The target was a bacterial thioredoxin domain-containing protein, with this sequence: MFEGFKEVTDKDFYKAVMMNPKPSVVVFTDPNNPANEQIKPILEKYQKLYGDKIDFFYMDVTKNTSFEDFGIFNFPAILYFRDTMELDRHDFIPTEEMVEQAIKRLLRMV

The starting binder was this nanobody, numbered sequentially along its chain: QVQLQESGGGLVQPGGSLRLSCAASGTDLSRGLVGWYRQAPGKERELVASIMRKGVAYYAESVEGRFTISRDNVKNTLYLQMNSLKPEDTAMYYCRDYRGRSWGQGTQVTVSS

Modelled complex:
């Protein structure tokens, strides 16, 4: 789906994301959504740069319901988690600068 | 506009109990993950307890077995029942809705040794 991302499902989402001592980026999407191609290069770039400090996940919204806890209505959606809290989200196609700023906030660099 | 209002804090002796409330407006607490956080002087905020839309609750290890989170969907209110309180539970307590964008003013819990 996304290079270097781990899949999360309803069975493991809370443990993998919410109880994770590291910050996380989670993409919620239908794998067949053509809009995924617009975010893929940006997200894969940041996975390569920060994958040792941030865990990157995706969830297939056609097979899971955990995304409903976050009130997501548009896909793909990118949510940014630290300490059991959503810090940022992009439920639209973000620019690279928007993604970078959210990543810096996750790492307490801003 | 989301507003969260915490109440129910106070001064108690070790071993005592308190029940915190978080009244919400502008958001429906039944729609997603909500939780209680606390911040002691000089420390970062930390998760105390959370409850998912489907009702599954999770607790920080330090409070498990002593605290119970619950939600009243009719009153749109989140609760934290705190039993067997210890001095290390002294903190300002805050609730958060599923969007994670709003903090209330908090309610102070002080457990005197």
């Amino acid at each position: 789906m996304f290079e270097g991302f781990k899949e999360v499902t309803d069975k493991d989402f809370y443990k993998a994301v919410m109880m994770n001592p590291k910050p996380s980026v989670v993409v919620f999407t239908d794998p067949n959504n053509p809009a995924n191609e617009q975010i893929k290069p940006i997200l894969e770039k940041y996975q390569k740069l920060y994958g040792d400090k941030i865990d990157f996940f995706y969830m297939d919204v056609t097979k899971n319901t955990s995304f409903e806890d976050f009130g997501i209505f548009n896909f793909p959606a990118i949510l940014y988690f630290r300490d059991t809290m959503e810090l940022d989200r992009h439920d639209f196609i973000p620019t690279e600068e928007m993604v970078e700023q959210a990543i810096k906030r996750l790492l307490r660099m801003v | 506009q989301v507003q969260l209002q915490e109440s129910g804090g106070g001064l108690v002796q070790p071993g005592g109990s308190l029940r915190l409330s978080c009244a919400a407006s502008g958001t429906d607490l039944s729609r997603g993950l909500v939780g209680w956080y606390r911040q002691a002087p000089g420390k970062e905020r930390e998760l105390v307890a959370s409850i998912m839309r489907k009702g599954v609750a999770y607790y920080a290890e330090s409070v498990e077995g002593r605290f119970t989170i619950s939600r009243d969907n009719v009153k749109n209110t989140l609760y934290l029942q705190m039993n067997s309180l210890k001095p290390e539970d002294t903190a300002m307590y805050y609730c958060r809705d599923y969007r994670g964008r709003s903090w209330g003013q908090g309610t102070q819990v002080t457990v005197s040794s």

Every structure and outcome here came from computation, so the verdicts reflect predictions rather than measured affinities.

## Step 1: S50→H

We began with S50→H in the binder's CDR2, where serine hydrogen-bonded to target Y14. The binder bearing this mutation was predicted to engage the target far more tightly than the starting design, and it became our reference, the best design so far. Histidine kept the hydrogen bond and also packed against Y14. That added surface against the tyrosine probably explained the gain.

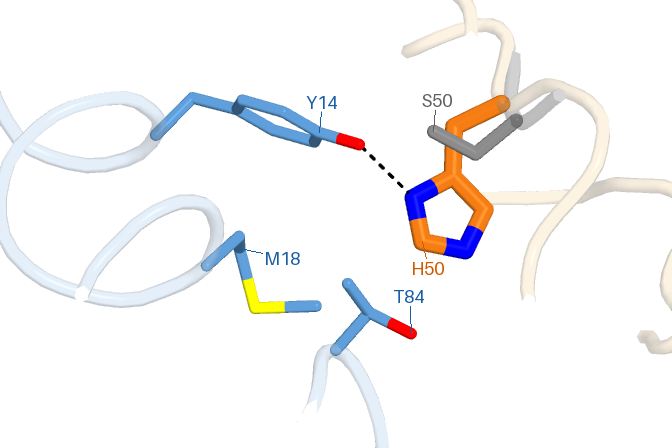
S50→H beside target Y14, M18 and T84, with the old side chain in gray, the new one in orange and target residues in blue. In every panel, a dashed line is a polar contact in that particular model; the text counts only contacts that most of the models share.

## Step 2: R53→N and Y58→M

Next came R53→N and Y58→M, both in CDR2. R53 had a salt bridge to target E68 and hydrogen bonds to T65 and D69, while Y58 lay against target Y14. Predicted affinity following these mutations decreased sharply from the reference. No reliable pose emerged. Short, neutral asparagine could not replace the salt bridge, though either mutation might have been responsible.

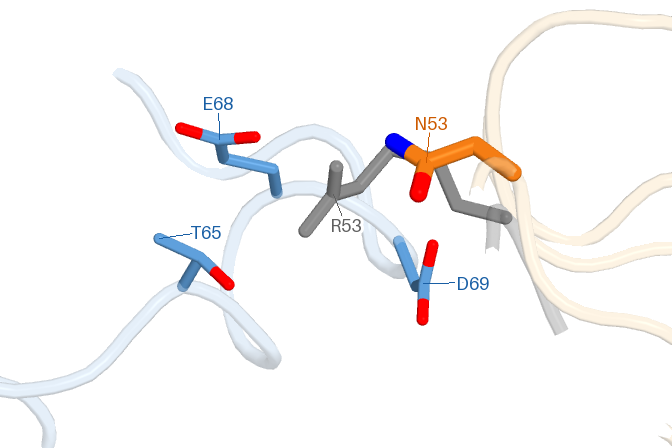
R53→N with target T65, E68 and D69.

## Step 3: Y58→D

Here Y58→D alone replaced the ring resting on target Y14. This variant's computed affinity dropped steeply. Aspartate touched target M19 instead. Binder L33 picked up Y14, but H50 lost its hydrogen bond to it, and M52 and R53 lost packing against target D69 and E68. A charge on this largely nonpolar patch may have unsettled the whole loop.

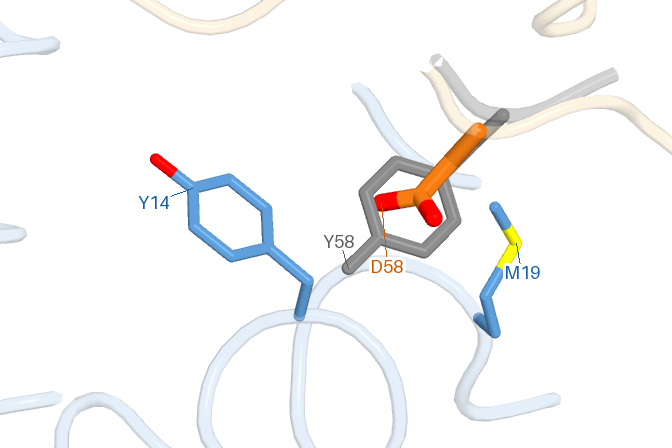
Y58→D with target Y14 and M19.

## Step 4: G32→S

Now look at CDR1, where G32→S changed a glycine that only grazed target E68 and D69. When binding was assessed, the variant was predicted to bind far less strongly than the reference. Serine still brushed D69, so the contacts explained little. Perhaps the loop needed glycine's backbone freedom.

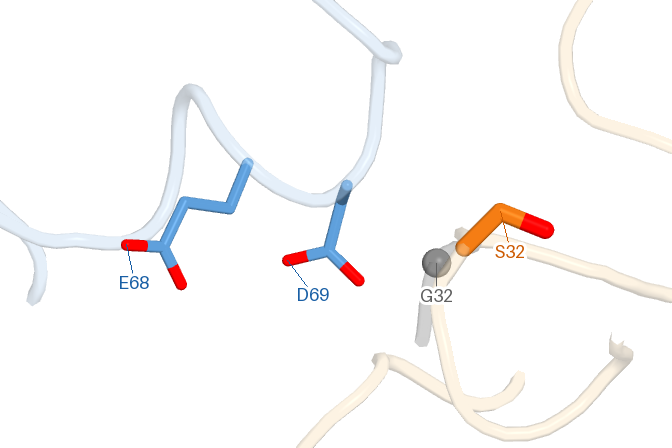
G32→S with target E68 and D69.

## Step 5: R31→W, L33→V, Y58→K and Y98→F

This step combined R31→W, L33→V, Y58→K and Y98→F. R31 skimmed target E68, and Y58 met Y14. L33 packed against target D69 and F70 and hydrogen-bonded to D69 through its backbone. Y98, in CDR3, touched target F70 and hydrogen-bonded to the T84 backbone. Once these mutations were made, the modelled interaction was badly undermined. Without a trustworthy pose, we could not single out a cause.

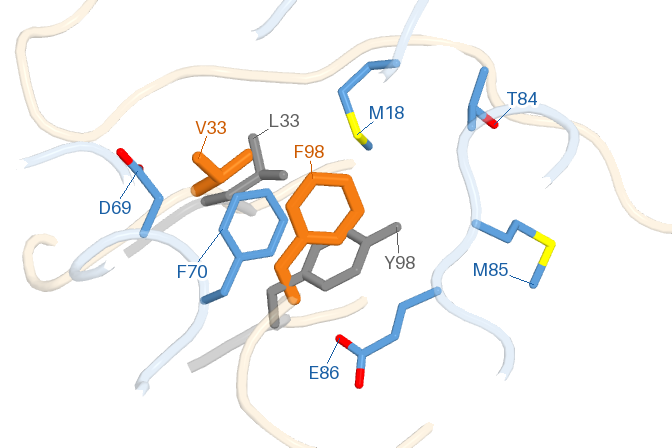
Y98→F and L33→V, overlaid on the earlier design's pose, with target M18, D69, F70, T84, M85 and E86.

## Step 6: L33→P and Y58→F

L33→P altered the residue whose backbone held target D69, and Y58→F removed the hydroxyl from the ring on target Y14. With both in place, predicted binding fell heavily, and the complex could not be modelled with confidence. Proline lacks a backbone NH and restricts the chain, making it the likelier, though unproven, culprit.

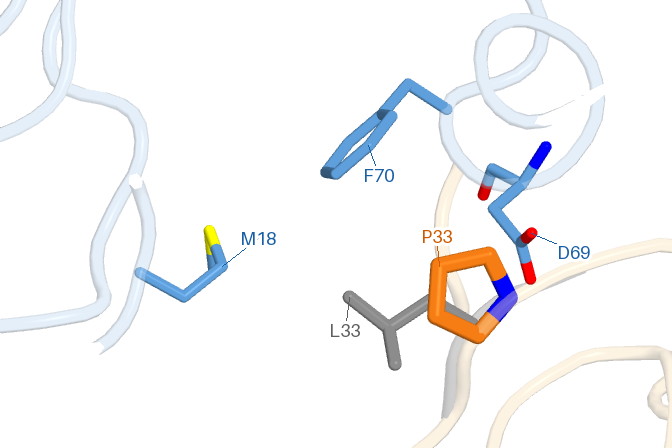
L33→P, overlaid on the earlier design's pose, with target M18, D69 and F70.

## Step 7: H50→S, M52→R, K54→S and R99→Y

Then came H50→S, M52→R, K54→S and R99→Y. H50 and M52 both met target Y14, M52 also touched D69, and K54 hydrogen-bonded to T65. R99, in CDR3, reached target F73 and the E68 backbone. This binder was predicted to engage the target much less tightly than the reference. Neither serine held a steady contact, R52 kept only Y14, and Y99 lay against target G71 and F73. Reversing the gain from step 1 probably contributed.

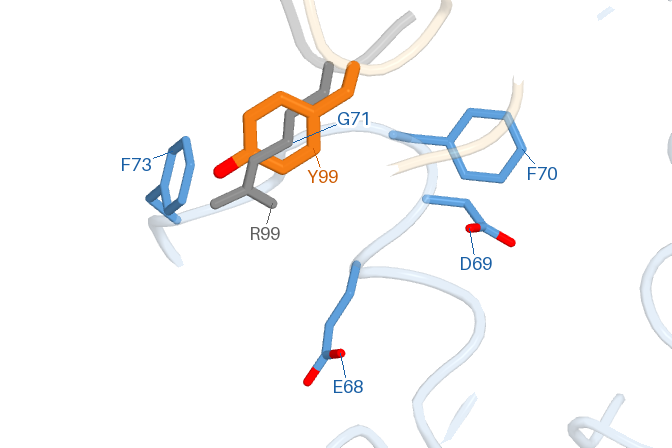
R99→Y with target E68, D69, F70, G71 and F73.

## Step 8: L33→T

L33→T by itself tested the leucine nestled against target D69 and F70. Computed affinity following this mutation decreased greatly, and no dependable pose was found. Threonine is shorter, more polar and branched next to the backbone, so it plausibly covered F70 poorly and disturbed the backbone bonding to D69.

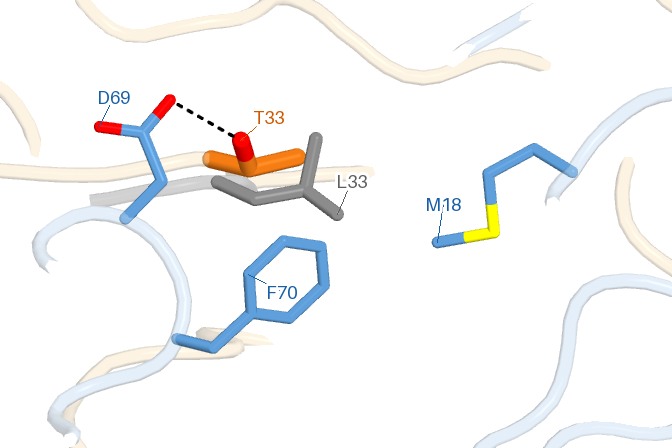
L33→T with target M18, D69 and F70.

## Step 9: L33→T, K54→Y, Y58→K and Y98→A

L33→T returned alongside K54→Y, Y58→K and Y98→A. The original residues contacted target D69 and F70, T65, Y14, and F70 and T84, respectively. The variant's predicted affinity was far below the reference's, again with no convincing pose. Threonine alone had done as much, so we learned little about its companions.

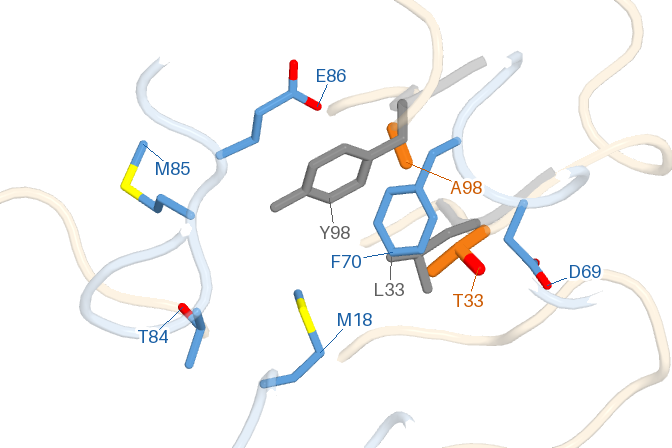
L33→T and Y98→A, overlaid on the earlier design's pose, with target M18, D69, F70, T84, M85 and E86.

## Step 10: G32→H and Y98→D

G32→H changed the glycine near target E68 and D69, while Y98→D replaced the tyrosine touching target F70 and T84. This variant was predicted to bind less strongly than the reference. H32 made only glancing contacts, and binder M52 lost target Y14. D98 gave up the tyrosine's contacts and sat near target E86, where like charges may have repelled.

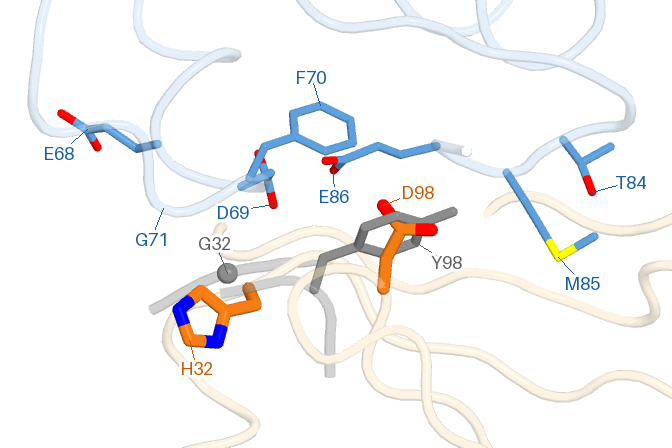
Y98→D and G32→H with target E68, D69, F70, G71, T84, M85 and E86.

## Step 11: G32→L, K54→R, Y58→W and R101→W

We moved on to G32→L, K54→R, Y58→W and R101→W. G32 sat near target E68 and D69, K54 bonded to T65, Y58 met Y14, and CDR3's R101 lay against the similarly charged target R89. Once these were made, the predicted interaction was severely weakened. The pose was too uncertain to interpret, though losing G32 had been costly before.

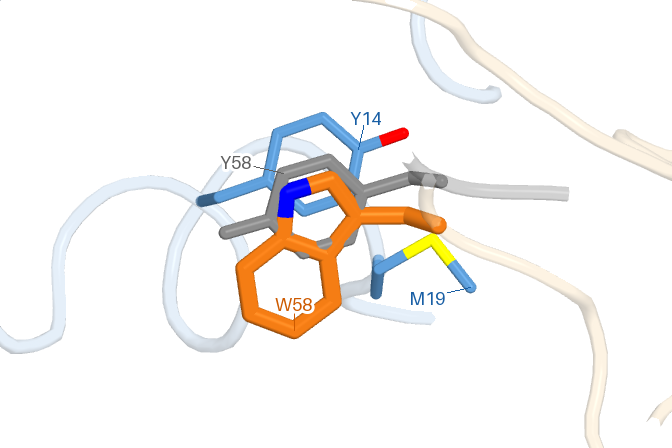
Y58→W with target Y14 and M19.

## Step 12: L33→M and H50→D

Consider now L33→M with H50→D. Leucine contacted target D69 and F70, and histidine held target Y14. With this pair in place, predicted binding rose, and both mutations entered the reference. M33 kept leucine's contacts and also reached Y14, while D50 preserved the hydrogen bond and packing there. Elsewhere, binder Y58 gained target K15, and R96 and R99 gained hydrogen bonds to the backbones of target T84 and D69. Flexible methionine may have fitted more snugly, but neither mutation was tested alone.

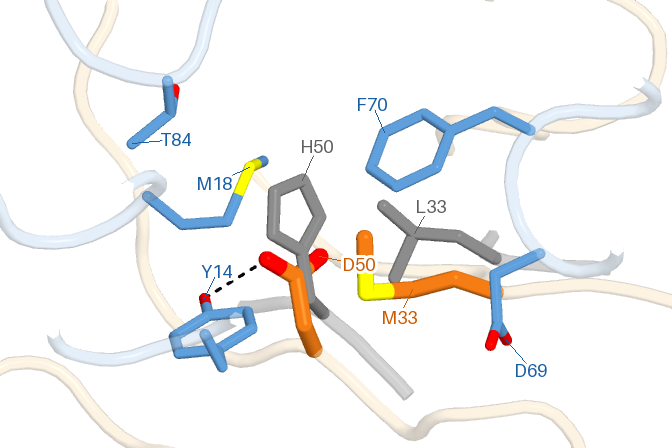
L33→M and H50→D with target Y14, M18, D69, F70 and T84.

## Step 13: R99→Y

R99→Y was now tried alone. Arginine hydrogen-bonded to the backbones of target E68 and D69 and packed against G71 and F73. The binder bearing tyrosine was predicted to engage the target about as tightly as the reference, which stayed unchanged. Tyrosine lost the E68 bond but kept the rest, suggesting that the bond was dispensable.

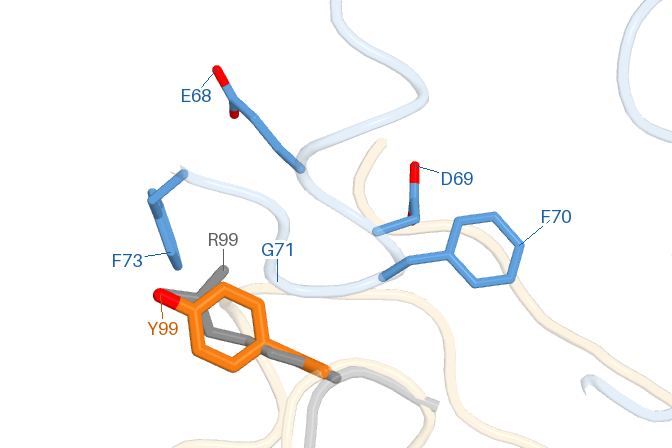
R99→Y with target E68, D69, F70, G71 and F73.

## Step 14: G32→S and R101→N

G32→S, at the glycine bordering target E68 and D69, was paired with R101→N. That arginine formed a salt bridge with target E86, close to R89. Predicted affinity following these mutations decreased sharply. S32 just brushed D69 and N101 just brushed E86, and a new salt bridge from binder E44 to target R108 did not compensate. Serine had already been damaging alone, so the cost of losing R101 remained unclear.

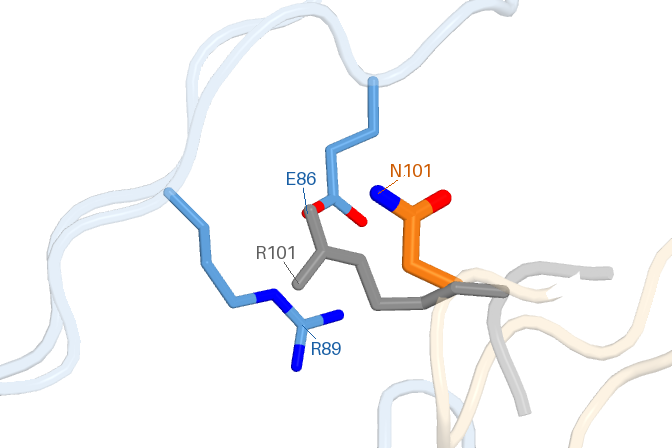
R101→N with target E86 and R89.

## Step 15: D50→Q and M52→Y

D50→Q and M52→Y changed neighbors on target Y14. Aspartate hydrogen-bonded to it, and methionine packed against both Y14 and D69. The variant's computed affinity decreased greatly, and no credible pose remained. Enlarging both side chains may have crowded the tyrosine, but we could not separate their effects.

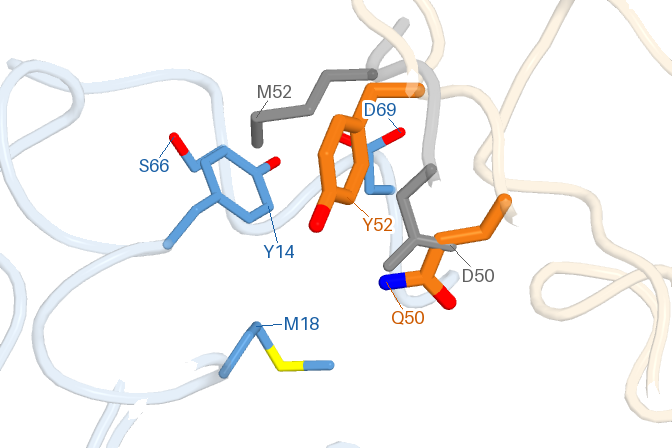
M52→Y and D50→Q with target Y14, M18, S66 and D69.

## Step 16: M33→E and R99→Y

Next, M33→E accompanied R99→Y. M33 packed against target Y14, D69 and F70, R99 lay along E68, G71 and F73, and both hydrogen-bonded to D69. The variant was predicted to bind far less strongly than the reference, with no reliable pose. Since R99→Y alone had been neutral, glutamate was the likely cause: it would put a negative charge among aromatic rings and beside acidic D69.

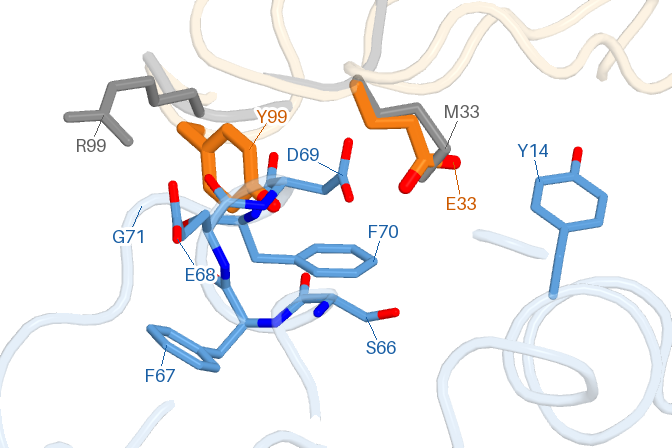
M33→E and R99→Y, overlaid on the earlier design's pose, with target Y14, S66, F67, E68, D69, F70 and G71.

## Step 17: Y58→N, Y98→F, R99→Y and G100→N

Here we had Y58→N, Y98→F, R99→Y and G100→N. Y58 touched target Y14, K15 and M19, and Y98 touched M18 and F70. R99 ran along target E68, D69, G71 and F73, while G100 had no stable contact. Once these mutations were made, the predicted interaction was strengthened, and all four joined the reference.

N58 retained only Y14, F98 kept M18 and F70, Y99 behaved as in step 13, and N100 made no lasting contact. Binder M33 gained target M18, while M52 lost D69 and R96 lost T84. Closer nonpolar packing around M18 may have helped, but no single mutation could take the credit.

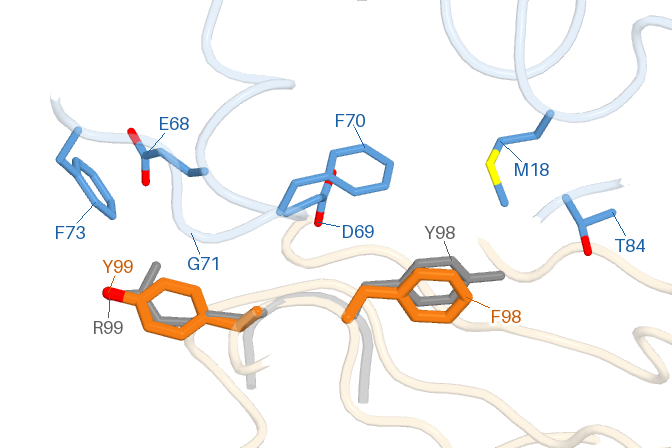
R99→Y and Y98→F with target M18, E68, D69, F70, G71, F73 and T84.

## Step 18: R31→K, M33→L, N58→Y and Y99→R

R31→K came with three reversions: M33→L, N58→Y and Y99→R. R31 grazed target E68, M33 spanned Y14, M18, D69 and F70, N58 met Y14, and Y99 held D69, G71 and F73. With these in place, predicted binding fell. K31 still grazed E68 and Y58 regained K15, but L33 missed M18 and R99 made only faint contacts. Binder Y37 also lost its bond to the target T84 backbone. Looser packing was a plausible explanation.

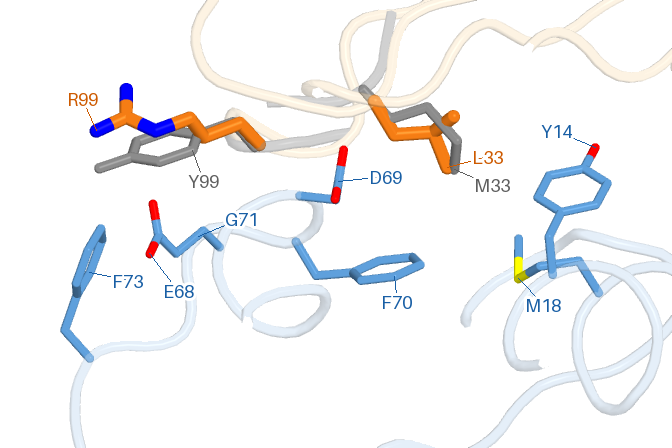
M33→L and Y99→R with target Y14, M18, E68, D69, F70, G71 and F73.

## Step 19: Y99→R

Y99→R alone replaced the tyrosine that bonded to target D69 and lay against G71 and F73. This binder was predicted to engage the target about as tightly as the reference, so tyrosine stayed. Arginine lost F73 but kept G71 and the backbone bond to D69. The shifts in steps 17 and 18 therefore probably depended on the other mutations.

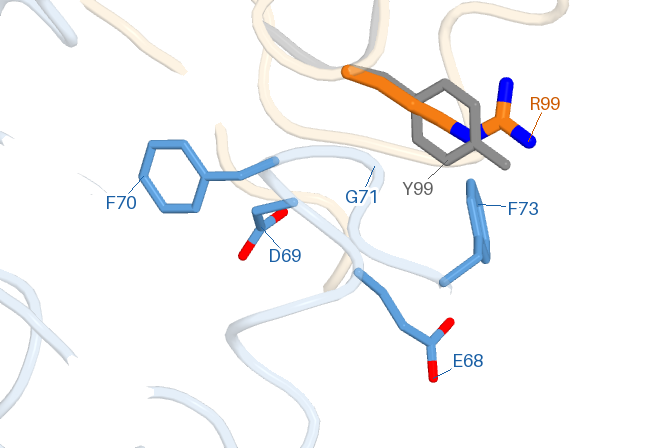
Y99→R with target E68, D69, F70, G71 and F73.

## What the target wants

The best design came from step 17 and was predicted to bind far better than the start. It carried L33→M, S50→D, Y58→N, Y98→F, R99→Y and G100→N: QVQLQESGGGLVQPGGSLRLSCAASGTDLSRGMVGWYRQAPGKERELVADIMRKGVANYAESVEGRFTISRDNVKNTLYLQMNSLKPEDTAMYYCRDFYNRSWGQGTQVTVSS

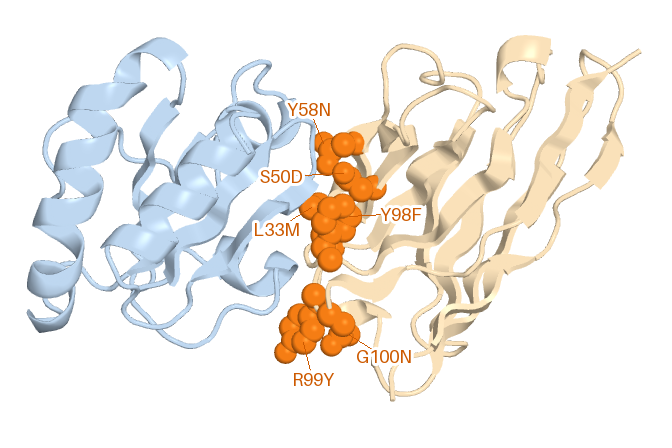
The final complex, with the target in pale blue, the binder in pale orange and side chains that differ from the start as orange spheres.

The predictions favored covering target Y14, M18 and F70 while hydrogen-bonding to D69. Binder position 33 did both, with methionine in the best design and leucine also workable. Position 50 suited a residue that both bonded to and packed against target Y14, such as aspartate or histidine. Position 98 suited an aromatic ring, 58 accepted asparagine or tyrosine, and 99 accepted tyrosine or arginine.

Around that core, the best model kept salt bridges from binder R53, K54 and R101 to target E68, D10 and E86, respectively. Framework residues Y37, L47 and W103 covered target T84 and M85. None of these binder residues was tested alone.

The predictions argued most directly against serine at 32, threonine or glutamate at 33, and aspartate at 58. On evidence from combined mutations only, they also disfavored other replacements for G32, proline or valine at 33, aspartate at 98, and enlarging 50 and 52 together.